# Shaping a nanobody against acyl carrier protein

The starting design is a 125-residue nanobody, and the prediction cannot say with confidence how it sits on its target, acyl carrier protein.

Target sequence: MDLNLKKMTQLETEIVNFFKSSTGLRDIGLDTNIGNEKYKIFDLDAENLMETFFKKYNIDYSNFTVSKYFIYPNYSWRSLVFIRLFFDKVEYPLKPALTIKHLIEVAMRKKWFDPS

Starting nanobody: QVQLQESGGGLVQPGGSLRLSCAASGFTVGDDGMSWVRQAPGEGREWVSYISGGKGRTYYADSVKGRFTIARDNVKNTLYLLMDSLKSDDTAVYYCARFDITIRGDYLIVGFDVWGQGTQVTVSS

The two are predicted to dock like this:
């Protein structure tokens, strides 16, 4: 058996399970956009999820911007005090996809890079 | 058909405890972000606590940290706010609300789309 193929398959399984356990979502696969609005992962929840992932896999994420892929208000991101703005509905532009498949590639490189 | 109904409010003395309930119908409470919001007489609405959908990470306003606990029971489809060490400043109508994100055209629409009717909490010395 090719050792590199075995490591990739094991890594894919580990990362899928990480996102399943961290989010509580059961329907996570390689093509899943983890920033999809239907999962409602936003703000400090999104920041914590991604920071935990990057630290677990020793990834340099200095170029990662959480607000590019998740709903993340720009001004009081640590306390949710800004959540009163959502008492009236707010519009955001659609976000680019952040797939589990891309995050596996990022984990292999140990450095964040933007999906194409 | 989506509805939220709060209960469990009442009159307590300072230092007392209450548990508020928010019964949900028409959706599964564990699938969505849920919040408690309060409004004191003559004041605007103040966010109190939030629990995310899925894993259920919890967040609190600084004014209630260490005293209040948000929790949910997905079997009973109910959100809770456990309030300890109550102060007169906690006197308010307490609402639960569902946080929603939907697509409309080229935009995401984000905000609280369903609100309960509220339950009165009064803390008097």
């Amino acid at each position: 058996m090719d050792l590199n193929l075995k490591k990739m398959t094991q890594l894919e399984t580990e990362i899928v399970n990480f996102f399943k356990s961290s989010t509580g979502l059961r329907d996570i696969g390689l093509d899943t956009n983890i920033g999809n609005e239907k999962y409602k992962i936003f703000d400090l929840d999104a920041e914590n999820l991604m920071e935990t992932f990057f630290k677990k896999y020793n990834i340099d994420y200095s170029n990662f911007t959480v607000s590019k892929y998740f709903i993340y208000p720009n001004y009081s991101w640590r306390s949710l005090v800004f959540i009163r703005l959502f008492f009236d509905k707010v519009e955001y532009p659609l976000k680019p996809a952040l797939t589990i498949k891309h995050l596996i590639e990022v984990a292999m490189r140990k450095k964040w890079f933007d999906p194409s | 058909q989506v509805q939220l109904q709060e209960s469990g409010g009442g009159l307590v003395q300072p230092g007392g405890s209450l548990r508020l309930s928010c019964a949900a119908s028409g959706f599964t409470v564990g699938d969505d972000g849920m919040s408690w919001v309060r409004q004191a007489p003559g004041e605007g609405r103040e966010w109190v606590s939030y629990i995310s959908g899925g894993k259920g990470r919890t967040y609190y306003a600084d004014s209630v940290k260490g005293r209040f606990t948000i929790a949910r029971d997905n079997v009973k489809n109910t959100l809770y706010l456990l309030m300890d060490s109550l102060k007169s400043d906690d006197t308010a109508v307490y609402y639960c609300a569902r946080f929603d994100i939907t697509i409309r055209g080229d935009y995401l629409i984000v905000g609280f789309d369903v609100w309960g009717q509220g339950t009165q909490v009064t803390v008097s010395s």

All structures and binding effects here are computational estimates that experiments would have to confirm. Residues are numbered sequentially along each chain, not by an antibody scheme. Every round mutates the template, the best nanobody so far, in its binding loops: CDR1, CDR2 and CDR3.

## Round 1: Lys55→Arg, Asp100→Asn

Neither residue has a reliable partner yet. What comes of exchanging positive side chains in CDR2 and removing a negative charge from CDR3?

Result: The prediction is about level, so the template stays. The binder's placement remains uncertain, leaving no contacts to interpret.

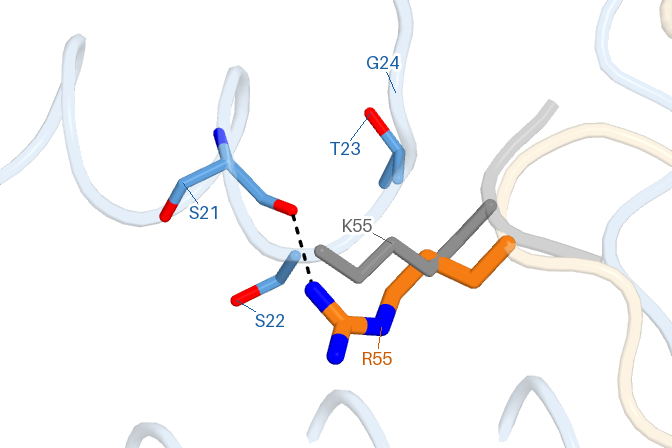
Lys55→Arg, with the old side chain gray, the new one orange, and target Ser21 to Gly24 blue. In every panel, a dashed line is a polar contact in that particular model; the text counts only contacts that most of the models share.

## Round 2: Tyr50→Ser, Leu108→Ile

What if CDR2 trades an aromatic ring for a small hydroxyl side chain, while a CDR3 leucine becomes its differently branched isomer?

Result: The pair comes out behind in the prediction. Neither design docks convincingly, so contacts cannot tell us why.

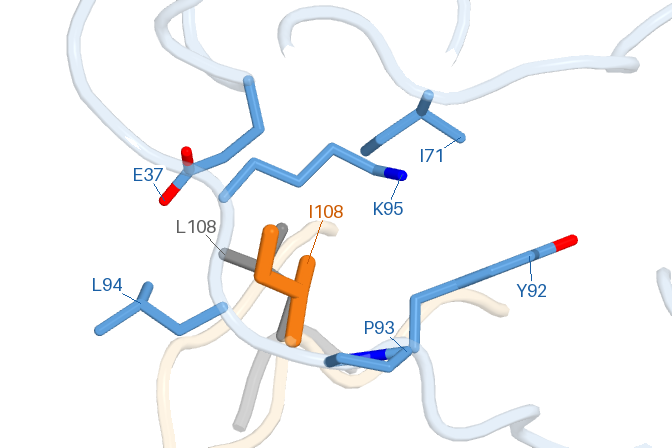
Leu108→Ile with target Glu37, Ile71 and Tyr92 to Lys95.

## Round 3: Phe99→Arg, Asp106→Arg, Ile109→Phe, Gly111→Asp

These mutations redistribute charge and aromatic bulk across CDR3. How does a more positive loop fare?

Result: It is expected to be a weaker binder. Its placement is still unsettled, and no single mutation can be blamed.

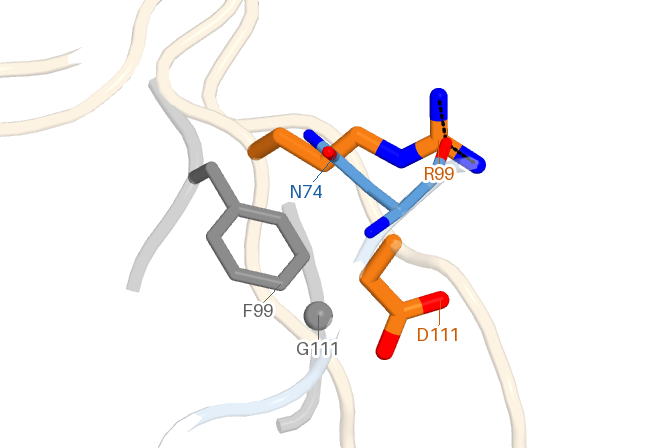
Phe99→Arg and Gly111→Asp with target Asn74, the old binder overlaid on the new pose.

## Round 4: Gly54→His, Lys55→Ala, Phe99→Val, Ile101→Tyr

CDR2 gains a ring and loses a charge, while CDR3 shrinks at one position and grows at another. Does shifting the bulk matter?

Result: This variant falls behind in the prediction, with no dependable interface to explain it. The starting design remains the template.

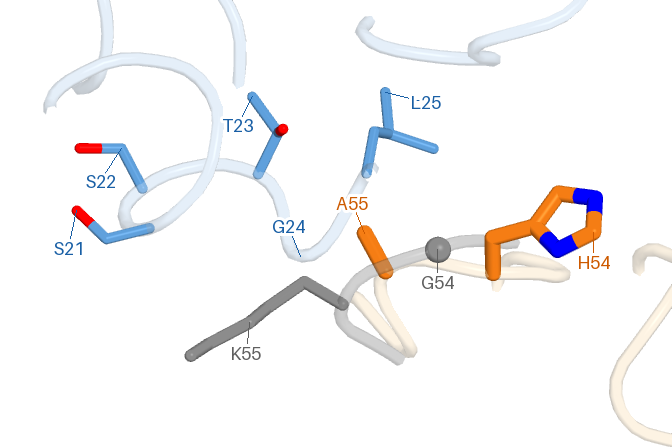
Lys55→Ala and Gly54→His with target Ser21 to Leu25.

## Round 5: Gly30→Arg, Gly33→Ile, Ile103→Val, Tyr107→Arg

What happens when two CDR1 glycines acquire side chains, and CDR3 shortens an isoleucine and replaces a ring with a positive charge?

Result: The design comes out ahead in the prediction and becomes the template, now with a defined pose. Binder Ile33 rests against target Lys40 and Phe42, and binder Val103 against target Glu37 and Leu94. The new Arg107 forms a salt bridge to target Glu91 and leans on target Pro93, while the new Arg30 finds no steady partner. Nonpolar contact and charge pairing plausibly help, but the credit belongs to the group.

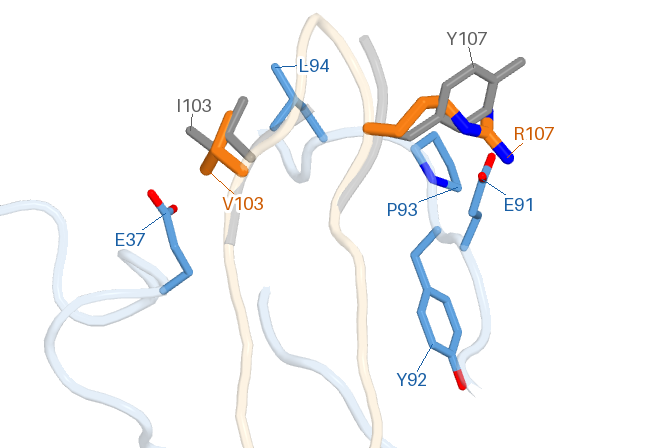
Tyr107→Arg and Ile103→Val with target Glu37 and Glu91 to Leu94.

## Round 6: Asp32→Ser, Leu108→Lys

Asp32 in CDR1 makes a salt bridge with target Lys40. Leu108 in CDR3 nestles among target Glu37, Ile71, Tyr92, Leu94 and Lys95, hydrogen bonding backbone to backbone with that tyrosine. How do serine and lysine compare?

Result: A much weaker binder is expected, with no reliable pose. Removing a charge pair and putting a charge in a largely nonpolar pocket could each contribute.

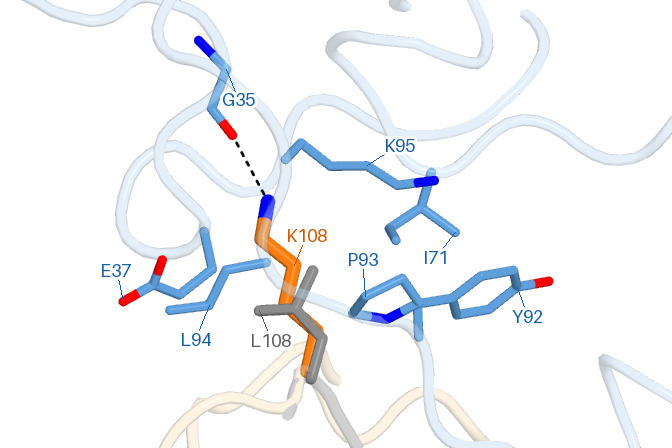
Leu108→Lys with target residues including Glu37, Ile71, Tyr92 and Leu94.

## Round 7: Phe99→Leu

At the base of CDR3, Phe99 lies against target Phe42. What does a smaller hydrophobic side chain do here?

Result: It comes out far ahead in the prediction and enters the template. Leucine keeps the contact with target Phe42, while binder Lys55 loses touch with target Gly24. The contacts do not explain so large a gain; perhaps leucine simply fits the space with less strain.

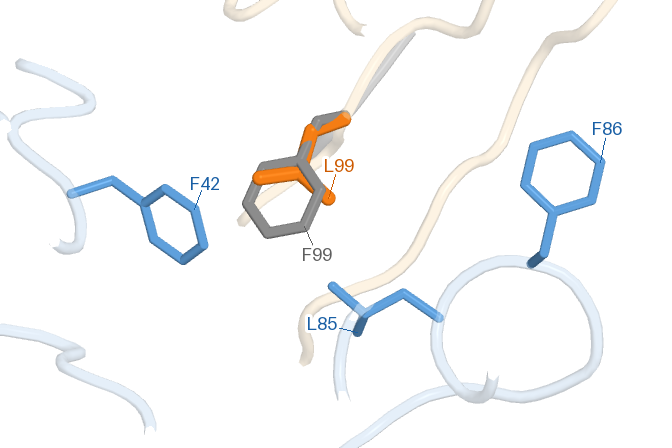
Phe99→Leu with target Phe42, Leu85 and Phe86.

## Round 8: Phe112→Ile

Phe112 in CDR3 meets the target's helical Phe82, Leu85 and Phe86, with a backbone hydrogen bond to that leucine. What follows from removing this ring?

Result: The prediction hardly moves, and the template keeps phenylalanine. Isoleucine retains target Leu85, loses the aromatic partners and bonds through its backbone to target Lys89. Binder Tyr59 gains a hydrogen bond to target Asp45 and binder Leu99 reaches target Leu85, while binder Arg57 releases target Ser22. Gains and losses may cancel.

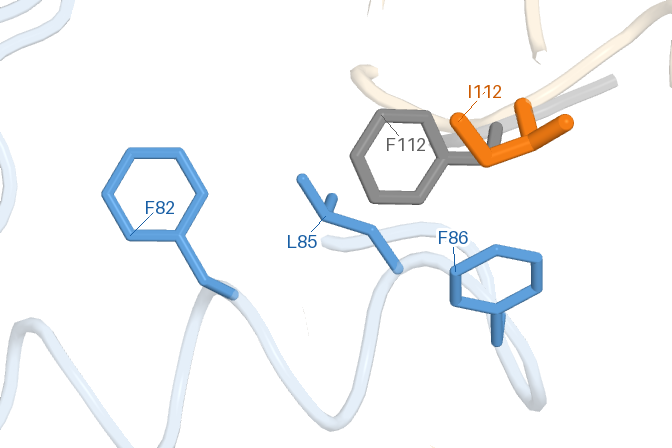
Phe112→Ile with target Phe82, Leu85 and Phe86.

## Round 9: Ser52→Asp, Asp106→Tyr, Arg107→Lys, Phe112→Met

Ser52 in CDR2 touches target Asp45. In CDR3, Asp106 shares a backbone hydrogen bond with target Leu94, Arg107 pairs with target Glu91, and Phe112 covers the hydrophobic helix. What if all four change?

Result: The design lands far behind in the prediction and loses its defined pose. An acid beside target Asp45 suggests repulsion, though this round cannot isolate that effect.

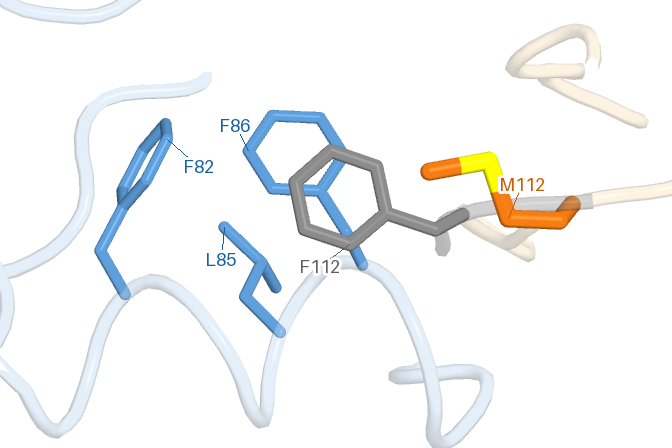
Phe112→Met with target Phe82, Leu85 and Phe86.

## Round 10: Lys55→Arg

Lys55 in CDR2 now hydrogen bonds to the backbone of target Ser21 and Thr23 and lies against the latter. What does arginine do on its own?

Result: Predicted binding is about the same, and lysine stays. Arginine touches both target residues and keeps the bond to Ser21, though not to Thr23. Either long, positive side chain seems to serve.

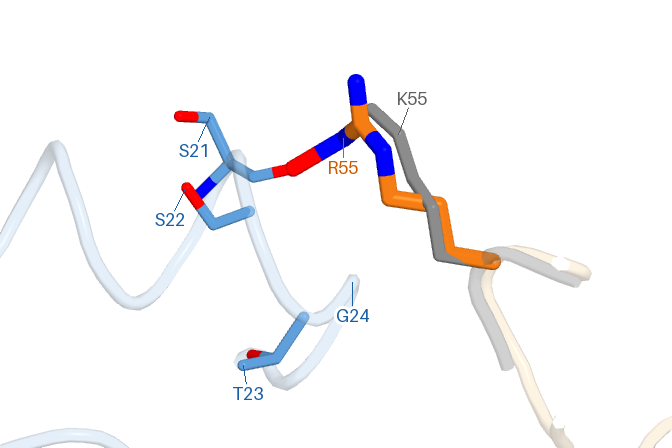
Lys55→Arg with target Ser21, Ser22, Thr23 and Gly24.

## Round 11: Ser52→Arg

The small Ser52 of CDR2 sits against target Asp45. How does a long side chain of opposite charge to that aspartate fare?

Result: It is expected to be a weaker binder. Arginine does form the salt bridge, and hydrogen bonds to the backbone of target Ser22 and Thr23. However, binder Arg57 loses its own bridge to target Asp45, and binder Asp106 its bond to target Leu94. The newcomer appears to compete for a partner already taken.

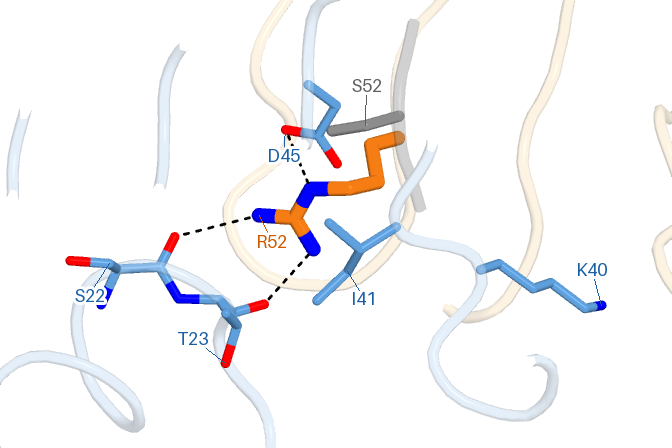
Ser52→Arg with target Ser22, Thr23, Lys40, Ile41 and Asp45.

## Round 12: Ile33→Trp, Ser52→His, Leu108→Tyr, Ile109→Phe

Binder Ile33 meets target Lys40 and Phe42, and binder Ser52 meets target Asp45. In CDR3, Leu108 fills its pocket and Ile109 lies along target Lys89 and Glu91. What do rings at all four positions bring?

Result: The prediction puts this design far behind, with no settled placement. Crowding is a reasonable guess, though we cannot say where.

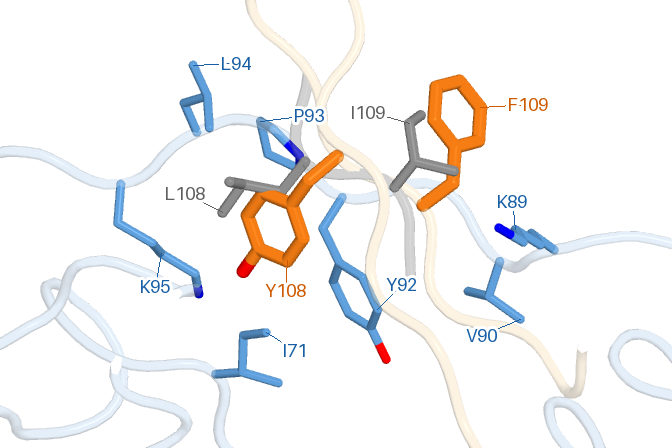
Leu108→Tyr and Ile109→Phe with target residues including Ile71, Lys89, Tyr92 and Leu94.

## Round 13: Arg57→Leu

Arg57 in CDR2 forms a salt bridge to target Asp45 and a hydrogen bond to the backbone of target Ser22. What happens with a nonpolar replacement?

Result: Leucine comes out behind in the prediction. It only grazes target Asp45; binder Tyr50 also stops resting on target Phe42, and binder Lys55 loses its bond to target Ser21. Arginine's polar links probably steady the surrounding loop.

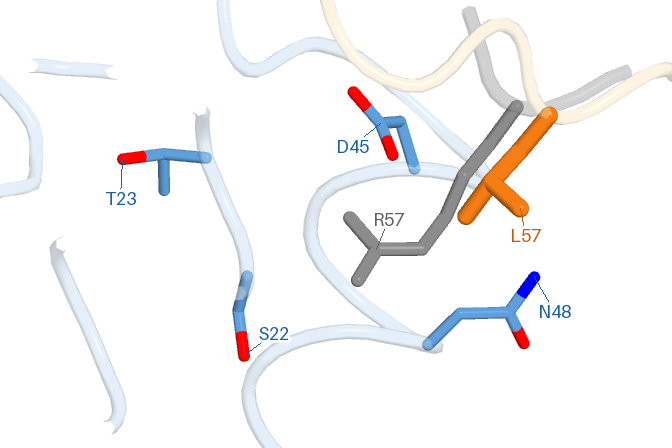
Arg57→Leu with target Ser22, Thr23, Asp45 and Asn48.

## Round 14: Ser35→Ala, Gly54→Glu, Arg57→Lys, Leu108→Glu

Ser35 in CDR1 just brushes target Phe82, as Gly54 in CDR2 does target Thr23. Binder Arg57 holds target Asp45, and binder Leu108 occupies the pocket by target Tyr92. Where does this more acidic combination land?

Result: It is expected to be a far weaker binder, and its pose becomes uncertain. Glutamate in a greasy pocket beside target Glu37 is a likely, but unproven, cause.

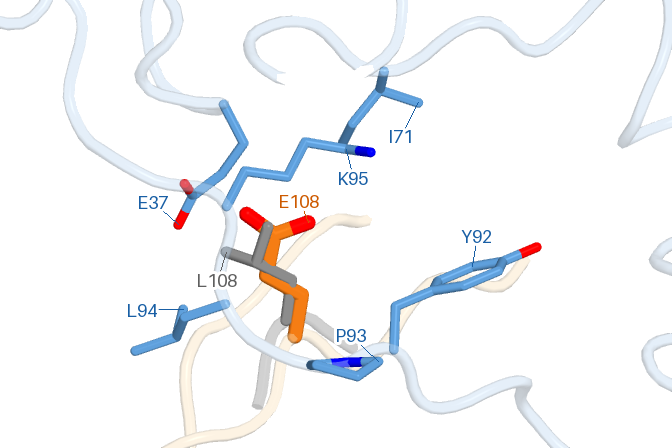
Leu108→Glu with target Glu37, Ile71 and Tyr92 to Lys95.

## Round 15: Tyr50→His, Ile101→Val

Tyr50 in CDR2 hydrogen bonds with target Phe42, Asp43 and Leu44 and also touches target Phe82. Ile101 in CDR3 contacts target Glu37, Phe42 and Ile71. What if both shrink?

Result: The pair trails the template in the prediction. Valine keeps isoleucine's partners, whereas histidine retains only target Phe82, which points tentatively to the missing tyrosine. Other contacts shift both ways: binder Ser52 gains a hydrogen bond to target Asp45, for example, while binder Val103 leaves target Leu94.

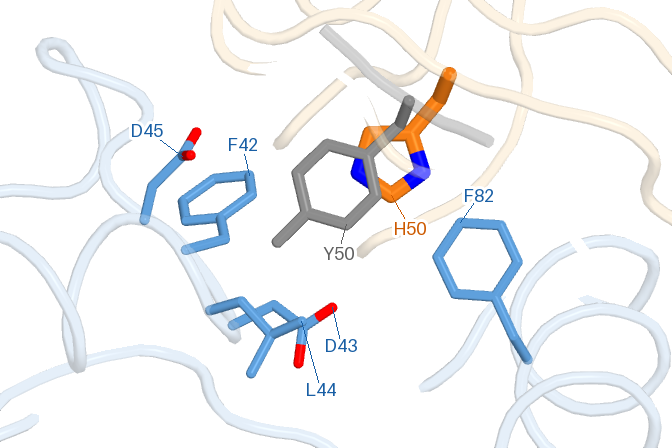
Tyr50→His with target Phe42 to Asp45 and Phe82.

## Round 16: Ile101→Pro

Binder Ile101 sits against target Glu37, Phe42 and Ile71. How does CDR3 respond to proline, which restricts the backbone?

Result: A much weaker binder is expected. Proline misses target Ile71, binder Tyr50 loosens its hold on target Phe42 and Leu44, and binder Arg57 loses its bond to target Ser22. An altered loop shape may be disturbing CDR2 as well.

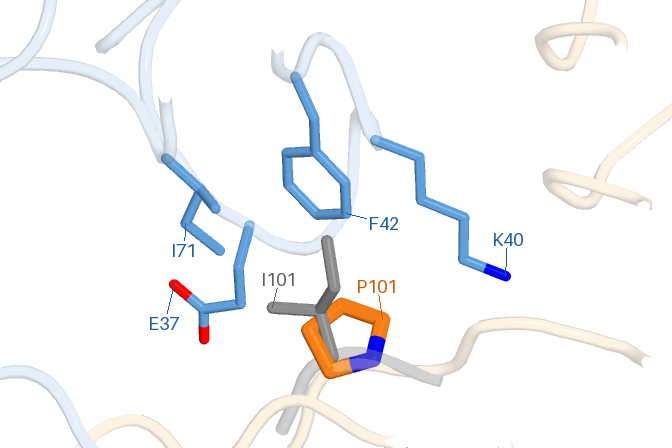
Ile101→Pro with target Glu37, Lys40, Phe42 and Ile71.

## Round 17: Leu99→Trp, Leu108→Arg

In CDR3, Leu99 touches target Phe42, and Leu108 sits among target Ile71, Tyr92 and their neighbours. What do a large ring and a long, positive side chain do in their places?

Result: They come out far behind in the prediction, without a trustworthy pose. Excess bulk at the first position and buried charge at the second would both fit earlier rounds.

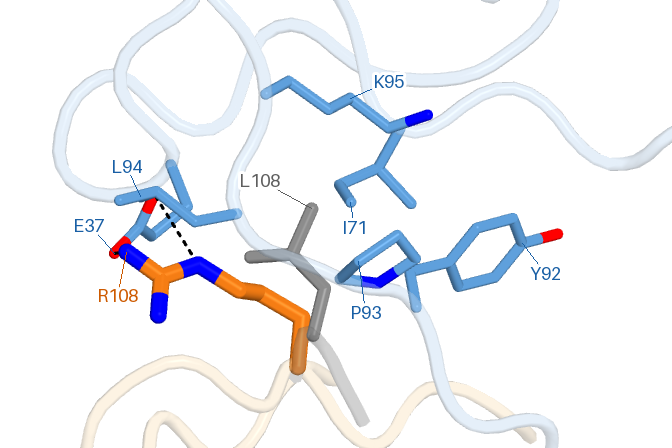
Leu108→Arg with target Glu37, Ile71 and Tyr92 to Lys95.

## Round 18: Gly53→Pro, Gly111→Gln

Gly53 in CDR2 skims target Thr23, and Gly111 in CDR3 lightly meets target Leu85, Asp88 and Lys89. What comes of replacing these flexible residues?

Result: The design is expected to be a stronger binder and becomes the template. Proline settles against target Lys40 and glutamine against target Lys89. Added contact and stiffer loops may outweigh two apparent costs: binder Lys55 no longer rests on target Thr23, although their backbone bond survives, and binder Arg104 nears the like charge of target Lys89. Neither mutation is tested alone.

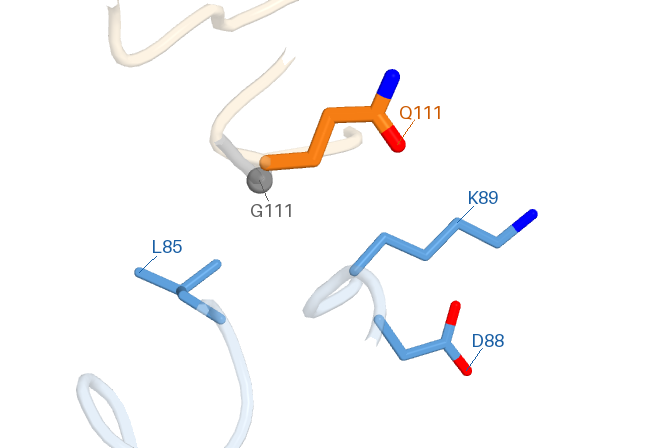
Gly111→Gln with target Leu85, Asp88 and Lys89.

## The final design

The best design overall is that of round 18, carrying Gly30→Arg, Gly33→Ile, Gly53→Pro, Phe99→Leu, Ile103→Val, Tyr107→Arg and Gly111→Gln. It comes out far ahead of the start in the prediction, with moderate confidence in the modelled interface.

Final sequence: QVQLQESGGGLVQPGGSLRLSCAASGFTVRDDIMSWVRQAPGEGREWVSYISPGKGRTYYADSVKGRFTIARDNVKNTLYLLMDSLKSDDTAVYYCARLDITVRGDRLIVQFDVWGQGTQVTVSS

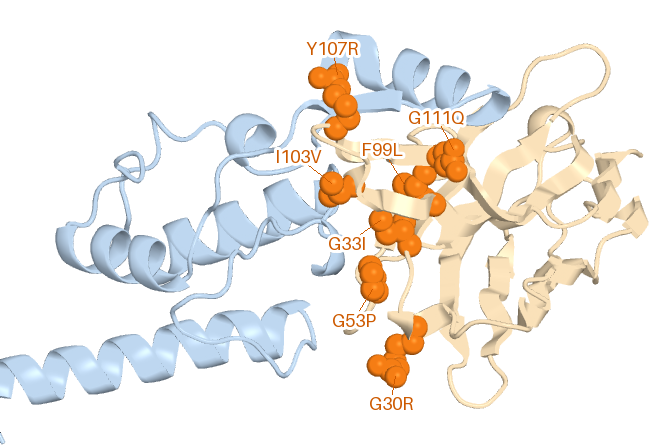
The final complex, with the target pale blue, the binder pale orange and side chains that differ from the start as orange spheres.

## What does this target want from a binder?

The predictions favor medium-sized hydrophobic side chains around target Phe42, supplied by binder Ile33, Leu99 and Ile101. Leucine at 99 is the only gain traced to a single mutation. Further along CDR3, Leu108 and Val110 contact target Ile71 and pair through their backbones with the target strand at Tyr92 and Val90. Every design replacing binder Leu108 falls behind, although always with other mutations present. Target Phe82 and Phe86 are covered by the binder's framework residues Val37, Arg45, Trp47 and Trp115, together with its Phe112, where isoleucine does about as well.

Around these patches, the predictions favor matched polar partners: binder Asp32, Arg57 and Arg107 opposite target Lys40, Asp45 and Glu91, respectively. In CDR2 they favor a hydrogen-bonding tyrosine at 50 and a small serine at 52, and accept lysine or arginine at 55. Binder Pro53 and Gln111 are favored together over glycines.

On the binder, the predictions argue against proline at 101, leucine at 57 and a competing arginine at 52. Less directly, they discourage charge at 108 and added aromatic bulk where smaller side chains already fit.